Substitutions in a nanobody designed against an Anaerovibrio DUF3168 domain-containing protein

Target sequence: MEILKNVISELKQQLKISVYHHYSPNNRDFPNIVYSVISDTPGLHGDDKELNSNITIRLYVITKDGVYYELQKAINNIMVNLGFSRGQSAELTQDSYKVKTLDFKISI

Starting nanobody (VHH) sequence: QVQLVESGGGLVQPGRSLRLSCAASGYTFLILLMAWYRQAPGKQRELVASIFIDGLARYADSVKGRFTISRDNGKNTVYLQMNSLKPEDTAVYYCNVNSSDYWGQGTQVTVSS

In silico complex, binder last:
């Protein structure tokens, strides 16, 4: 999916942090991002065929200190410039790790 | 050392249910992803289901609608509710964390009349 390649490239280049498709058991470079596509649904119907797709990407922003403000602002700016709209976000903690989820949606 | 302990397997008739559990301990890293794999005799281990720390789950096509993966982050334990079991589900089931090389002994599930 070409838009996903663009997202990954822009996040890596502009944030200078690691961006992973799945997990990494050796994630020691904080902050980092793990991403997943959480929906790829039909957006419109015409003559019983799909005309576009609705895609939601979830970013798992992982830190040790829980300081997200500047990173989240940068992520939001990058994703909006790529044509995404913001979705819901949430914060989770496991042991000493802080995880913030950010959803971004696009119709393509 | 990371330890993965699977339990809950057994011998059941087709159409019945089982619930598997796996507890993770000894890790020094974030467990972002937990998963169940299965391996039948003479076959390669295959992914059955996976679940992220926030509950986002994915399933192999062969188990969609019948199996449900869940996790308890406070206990770092992953579960697999297996409903409508078929003979084709017969395998040793293994849990995994973060797509790592760590594996436990697994738990045997046998579906037979």

The site on the target comprised a loop from His22 to Asn26 and a surface of strands bearing Val34, Ser36, Ile38, Arg58, Tyr60, Ile62, Leu92, Gln94 and Tyr97. The starting binder engaged it mainly through CDR1 and CDR2, with its Asp54 forming a salt bridge to target Arg58 and a hydrogen bond to target Tyr60. Numbering is sequential along each chain and follows no antibody scheme. All structures and outcomes were predicted by computation, and none was checked by experiment.

1. The L32W/S100L candidate underperformed the starting design in silico and was dropped. Binder Leu32 had rested against target Tyr23, Val34 and Tyr60, while binder Ser100 only grazed target Pro25. No reliable pose emerged for the candidate. Tryptophan may have been too bulky for the space around position 32, but the two substitutions were not separated.

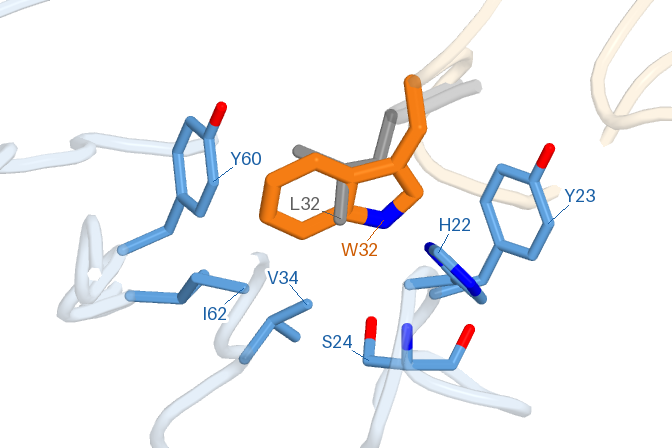
The L32W substitution, with the old side chain in gray, the new one in orange and target residues including Tyr23, Val34 and Tyr60 in blue. Only one of the repeated predictions is pictured each time, with dashes for its possible hydrogen bonds; the text goes by what most predictions agree on, which may be fewer bonds.

2. N98S performed on a par with the starting design and was not retained. In CDR3, Asn98 had packed against target Tyr23, whereas the shorter serine merely brushed Tyr23 and Ser24. Binder Phe29 gained contact with target Asn26 as binder Ile53 left target Tyr60, so gains and losses may have cancelled.

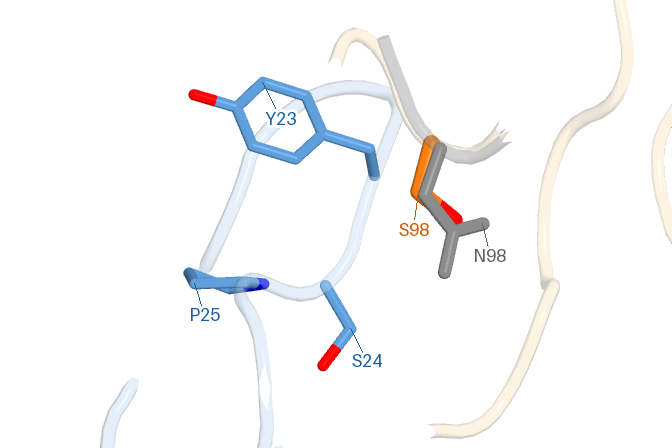
N98S beside target Tyr23, Ser24 and Pro25.

3. With L56V, the candidate underperformed, and the starting sequence remained the working design. Leu56 of CDR2 had made a hydrophobic contact with target Ile38, and the valine variant could not be placed with confidence. Being one carbon shorter, valine perhaps lacked the reach for that contact.

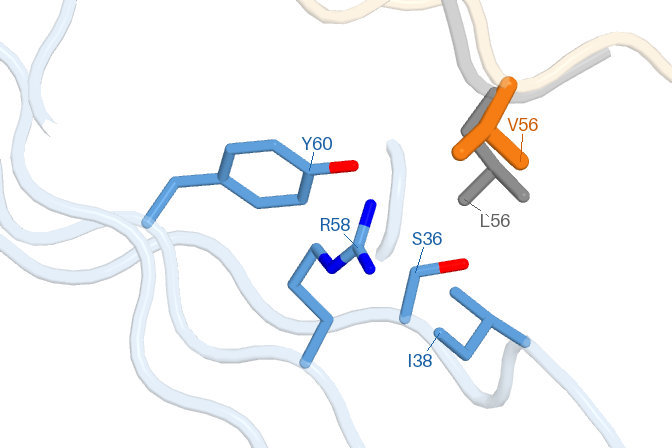
L56V with target Ser36, Ile38, Arg58 and Tyr60.

4. L32V outperformed the working design in silico and was carried forward. The smaller CDR1 side chain still met target Tyr23 and Val34 but no longer reached Tyr60, and binder Asn76 lost its hydrogen bond to target Gln94. These losses did not explain the gain, although a compact hydrophobic residue may have fitted more easily here.

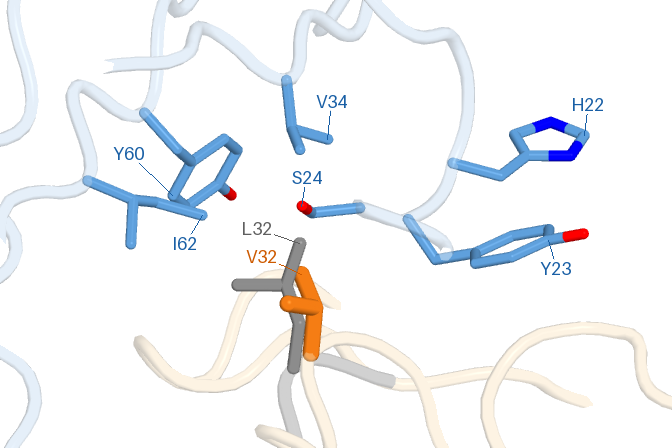
L32V among target residues including Tyr23, Val34 and Tyr60.

5. The F29G/L33Y candidate outperformed the working design by a wide margin, and both CDR1 substitutions were kept. Binder Phe29 had scarcely reached target Tyr97, whereas Gly29 made a backbone hydrogen bond to target Tyr23. Binder Tyr33 preserved the leucine's packing against target His22 and added a bond between their backbones. The main chains of binder Leu30 and target Ser24 also paired, and binder Tyr27 and Ile31 closed onto target Tyr23, while binder Val32 and Ile53 left target Tyr23 and Leu92, respectively. Glycine's flexibility may have let CDR1 lie along the target loop, but neither substitution could be credited alone.

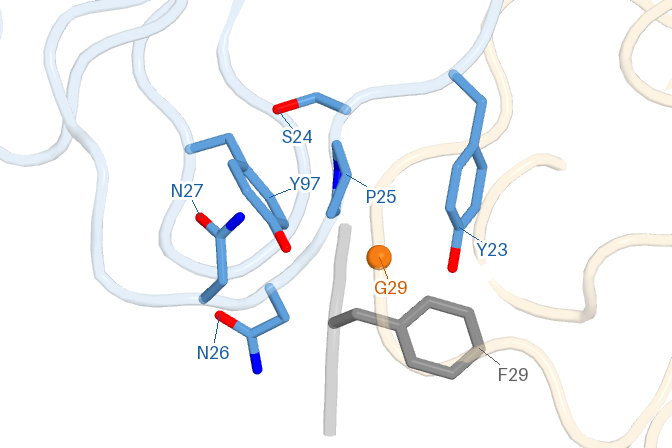
F29G with target residues Tyr23 to Asn27 and Tyr97.

6. S99W underperformed severely and was discarded. In CDR3, Ser99 had hydrogen-bonded to target His22; tryptophan instead lay against His22, Tyr23 and Val34, and the pose shifted. Binder Gly29 and Leu30 lost their backbone bonds to the target loop, and binder Tyr27 left target Tyr23. Accommodating the indole apparently cost more in CDR1 than the new packing returned.

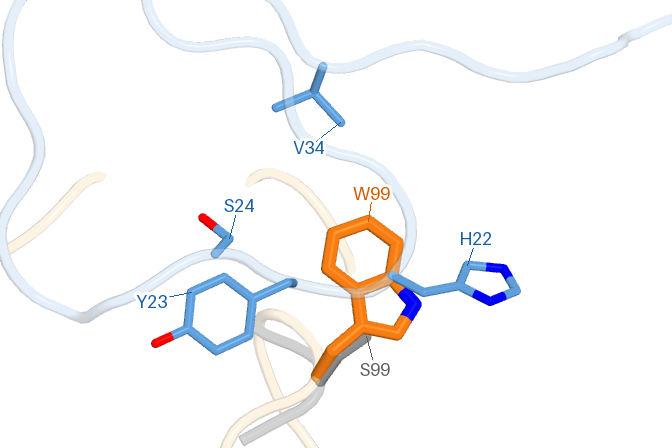
S99W near target His22, Tyr23 and Val34, with the old binder laid onto the new pose.

7. Combining L30S/N98R gave a candidate that greatly underperformed in silico, and neither substitution was kept. Binder Leu30 had bonded to the backbone of target Ser24 and nestled against Ile62, Gln94 and Tyr97; serine retained only the Tyr97 contact. Binder Arg98 touched target His22 as well as Tyr23. The binder moved, and its Gly29 and Val32 lost backbone bonds to target Tyr23 and His22. Removal of a hydrophobic anchor was a plausible cause, though the arginine may have contributed.

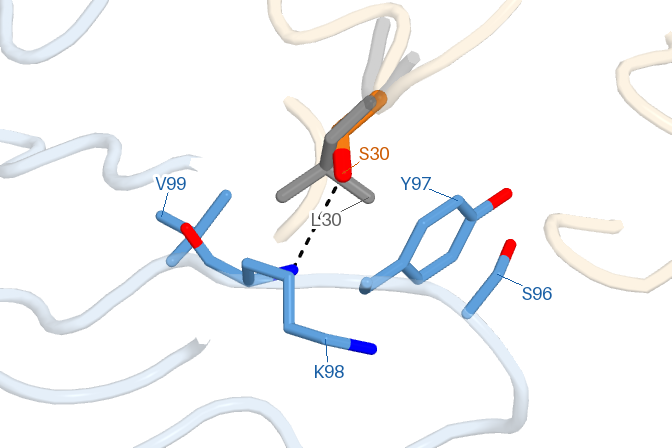
L30S near target Tyr97 and Val99, with the old binder superposed on the new pose.

8. I31S underperformed the working design, so isoleucine stayed. Binder Ile31 had leaned on target Tyr23, but serine made only glancing contact with it and His22. The backbone bond from binder Tyr33 to target His22 disappeared, and target Tyr60 lost both its packing with binder Phe52 and its hydrogen bond with binder Asp54. Nonpolar contact with the Tyr23 ring thus seemed to steady more than CDR1 alone.

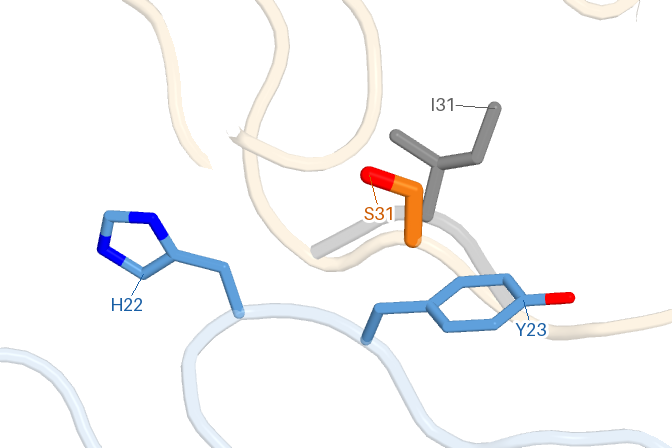
I31S next to target His22 and Tyr23.

9. The G29W candidate underperformed by a large margin and was set aside. Tryptophan reached target Asn27 but gave up glycine's backbone bond to target Tyr23. Binder Tyr27 and Ile31 also parted from that tyrosine, and binder Leu30 lost its bond to target Ser24. Despite new CDR2 contacts, a large side chain here probably kept CDR1 from following the target loop.

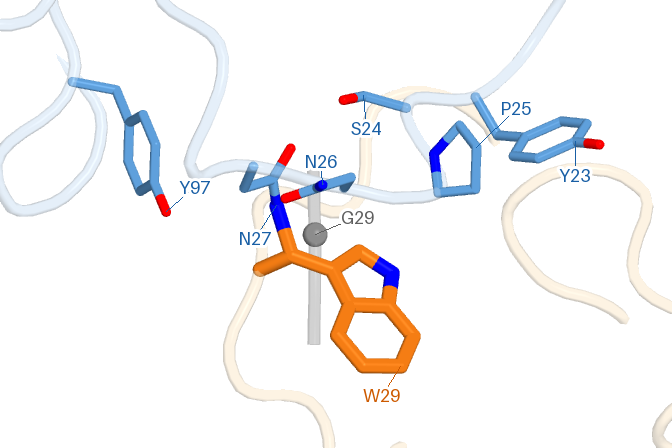
G29W with target residues including Tyr23, Ser24 and Asn27.

10. L30M strongly underperformed in silico and was not adopted. Methionine kept the leucine's contacts with target Ile62, Gln94 and Tyr97 and added Val99, but the main-chain bond to target Ser24 was absent. Binder Phe52 and binder Arg58 also lost contacts with target Ile38. Hydrophobicity alone appeared insufficient, and leucine's branched shape may have helped position the backbone.

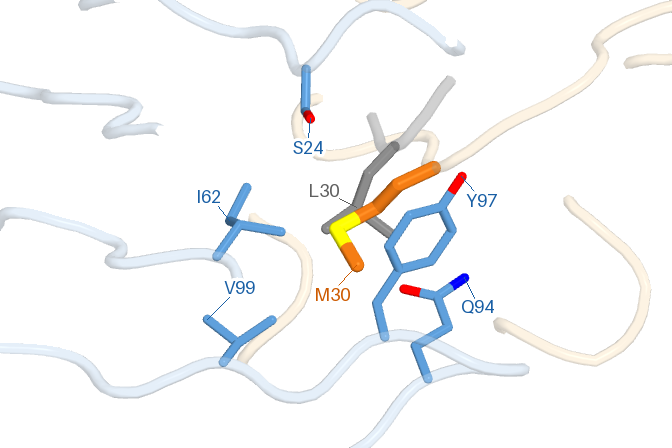
L30M with target Ser24, Ile62, Gln94, Tyr97 and Val99.

11. At the same position, L30R underperformed heavily, leaving leucine in place. No dependable pose was obtained, so new contacts could not be assessed. Arginine would presumably have brought a long, charged side chain into the largely nonpolar space that leucine filled beside target Ile62 and Tyr97.

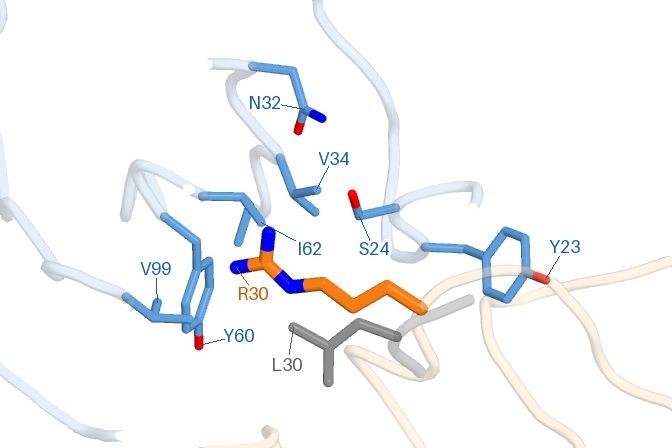
L30R laid onto the earlier design's pose, near target Ser24, Val34, Tyr60 and Ile62.

12. The N98D candidate outperformed the working design in silico and replaced it. Binder Asn98 had contacted target Tyr23, whereas aspartate lay against target His22. The neighbouring binder Ser99 exchanged its hydrogen bond to that histidine for packing against the tyrosine. A carboxylate can pair favourably with an imidazole ring, which may explain the gain from a substitution of almost unchanged size.

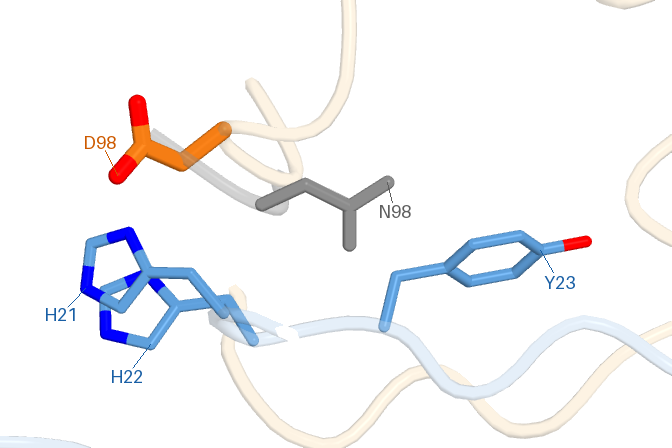
N98D beside target His21, His22 and Tyr23.

13. With Y27Q, the candidate greatly underperformed and was rejected. Binder Tyr27 had packed against target Tyr23, and glutamine replaced this with a backbone hydrogen bond to the same residue. Binder Gly29 lost its own bond to Tyr23, binder Asp54 its packing against target Tyr60, and binder Arg58 its bond to the backbone of target Val37. The aromatic contact seemed to organise the interface in a way the polar one could not.

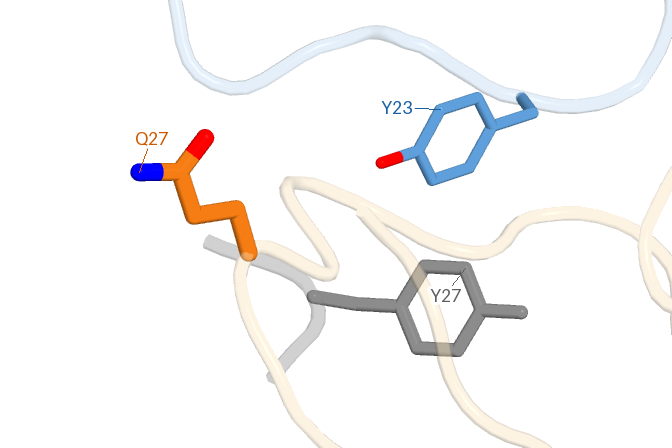
Y27Q and target Tyr23.

14. G29Q underperformed the working design by a wide margin, and glycine was retained. Glutamine hydrogen-bonded to the backbone of target Asn26 and Arg28, and binder Leu30 found new partners in target Arg28 and Tyr97. As with tryptophan, however, the bonds from binder positions 29 and 30 to target Tyr23 and Ser24 were lost, along with the packing of binder Tyr27 and Ile31. The particular register of CDR1 along the loop appeared to matter more than additional hydrogen bonds.

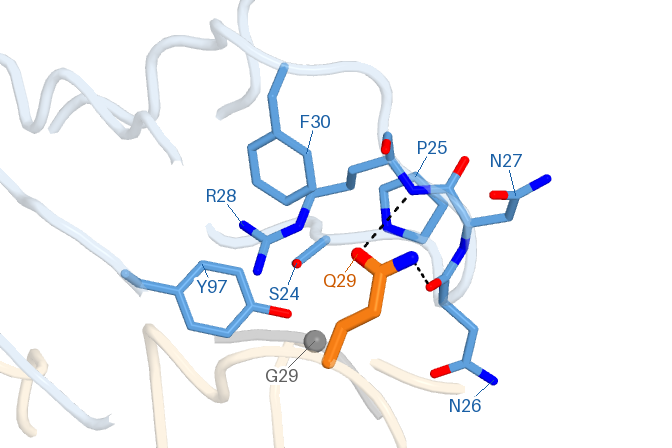
G29Q with target residues including Ser24, Asn26, Asn27 and Arg28.

15. In CDR2, I53W underperformed in silico and was not carried forward. Isoleucine had contacted target Tyr60 and Gln94; tryptophan spread over Leu92, Gln94, Tyr97 and Val99 but left Tyr60. Binder Leu30 gained a backbone bond to target Tyr97 while losing contact with Gln94, and binder Ser99 left target Tyr23. The larger ring may have intruded on the patch used by Leu30.

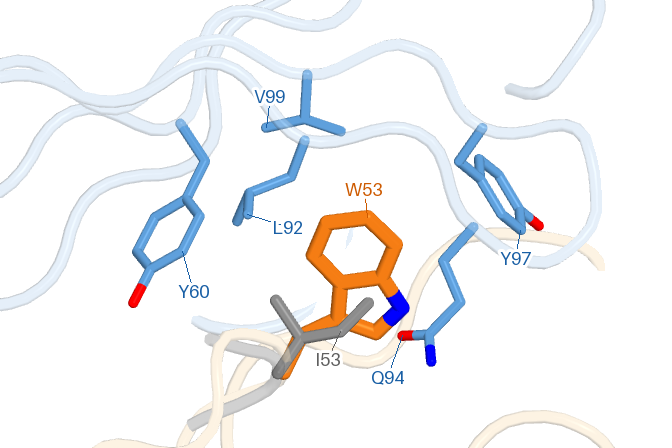
I53W with target Tyr60, Leu92, Gln94, Tyr97 and Val99.

16. F52L outperformed the working design and was adopted. Binder Phe52 had lain against target Ser36, Ile38 and Tyr60, and leucine kept the Ser36 and Tyr60 contacts only. No new contact accounted for the improvement; a smaller hydrophobic side chain may simply have sat more comfortably on the strands.

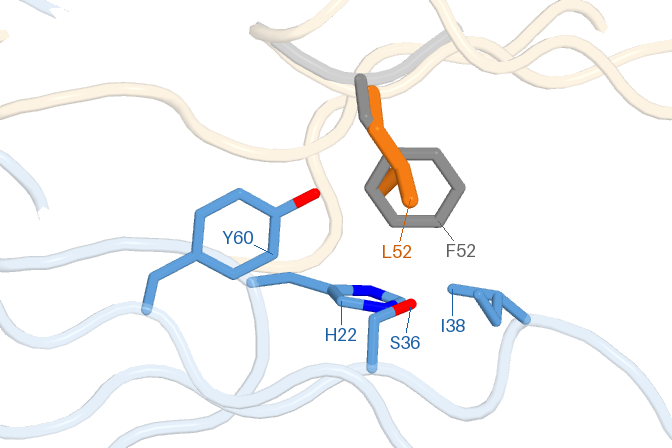
F52L with target His22, Ser36, Ile38 and Tyr60.

The best design overall carried F29G/L32V/L33Y/F52L/N98D. It far outperformed the starting nanobody in silico, and its interface was predicted with confidence.

Final sequence: QVQLVESGGGLVQPGRSLRLSCAASGYTGLIVYMAWYRQAPGKQRELVASILIDGLARYADSVKGRFTISRDNGKNTVYLQMNSLKPEDTAVYYCNVDSSDYWGQGTQVTVSS

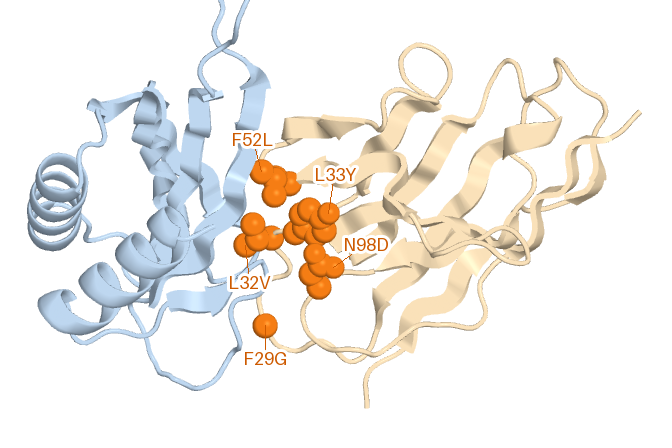
The whole final complex, with the target in pale blue, the binder in pale orange and the side chains that differ from the start as orange spheres.

Against this target, the predictions favoured above all a CDR1 whose backbone followed the His22 to Ser24 segment. In the final model, binder Gly29 bonded to target Tyr23, binder Leu30 to target Ser24, and binder Val32 and Tyr33 to target His22. The preferred binder residues were an aromatic at 27 and a hydrophobic side chain at 31 against target Tyr23, glycine at 29, leucine specifically at 30 against target Ile62, Gln94 and Tyr97, and a compact valine at 32 by target Val34 and Tyr60. Binder Tyr33 belonged to this arrangement, although its separate contribution was unknown.

In CDR2, the predictions favoured medium-sized aliphatic residues: Leu52 and Ile53 around target Tyr60, and Leu56 reaching target Ile38. Binder Asp54 retained its salt bridge with target Arg58 but was never varied. In CDR3 they favoured aspartate at 98, which hydrogen-bonded to target His22 in the final model, beside a small Ser99. They disfavoured tryptophan at binder positions 29, 53 and 99, and possibly 32, as well as shortening Ile31 or Leu56 and every replacement tried for Leu30. Wherever CDR1 lost its backbone bonds to the target loop, contacts gained elsewhere failed to compensate in silico.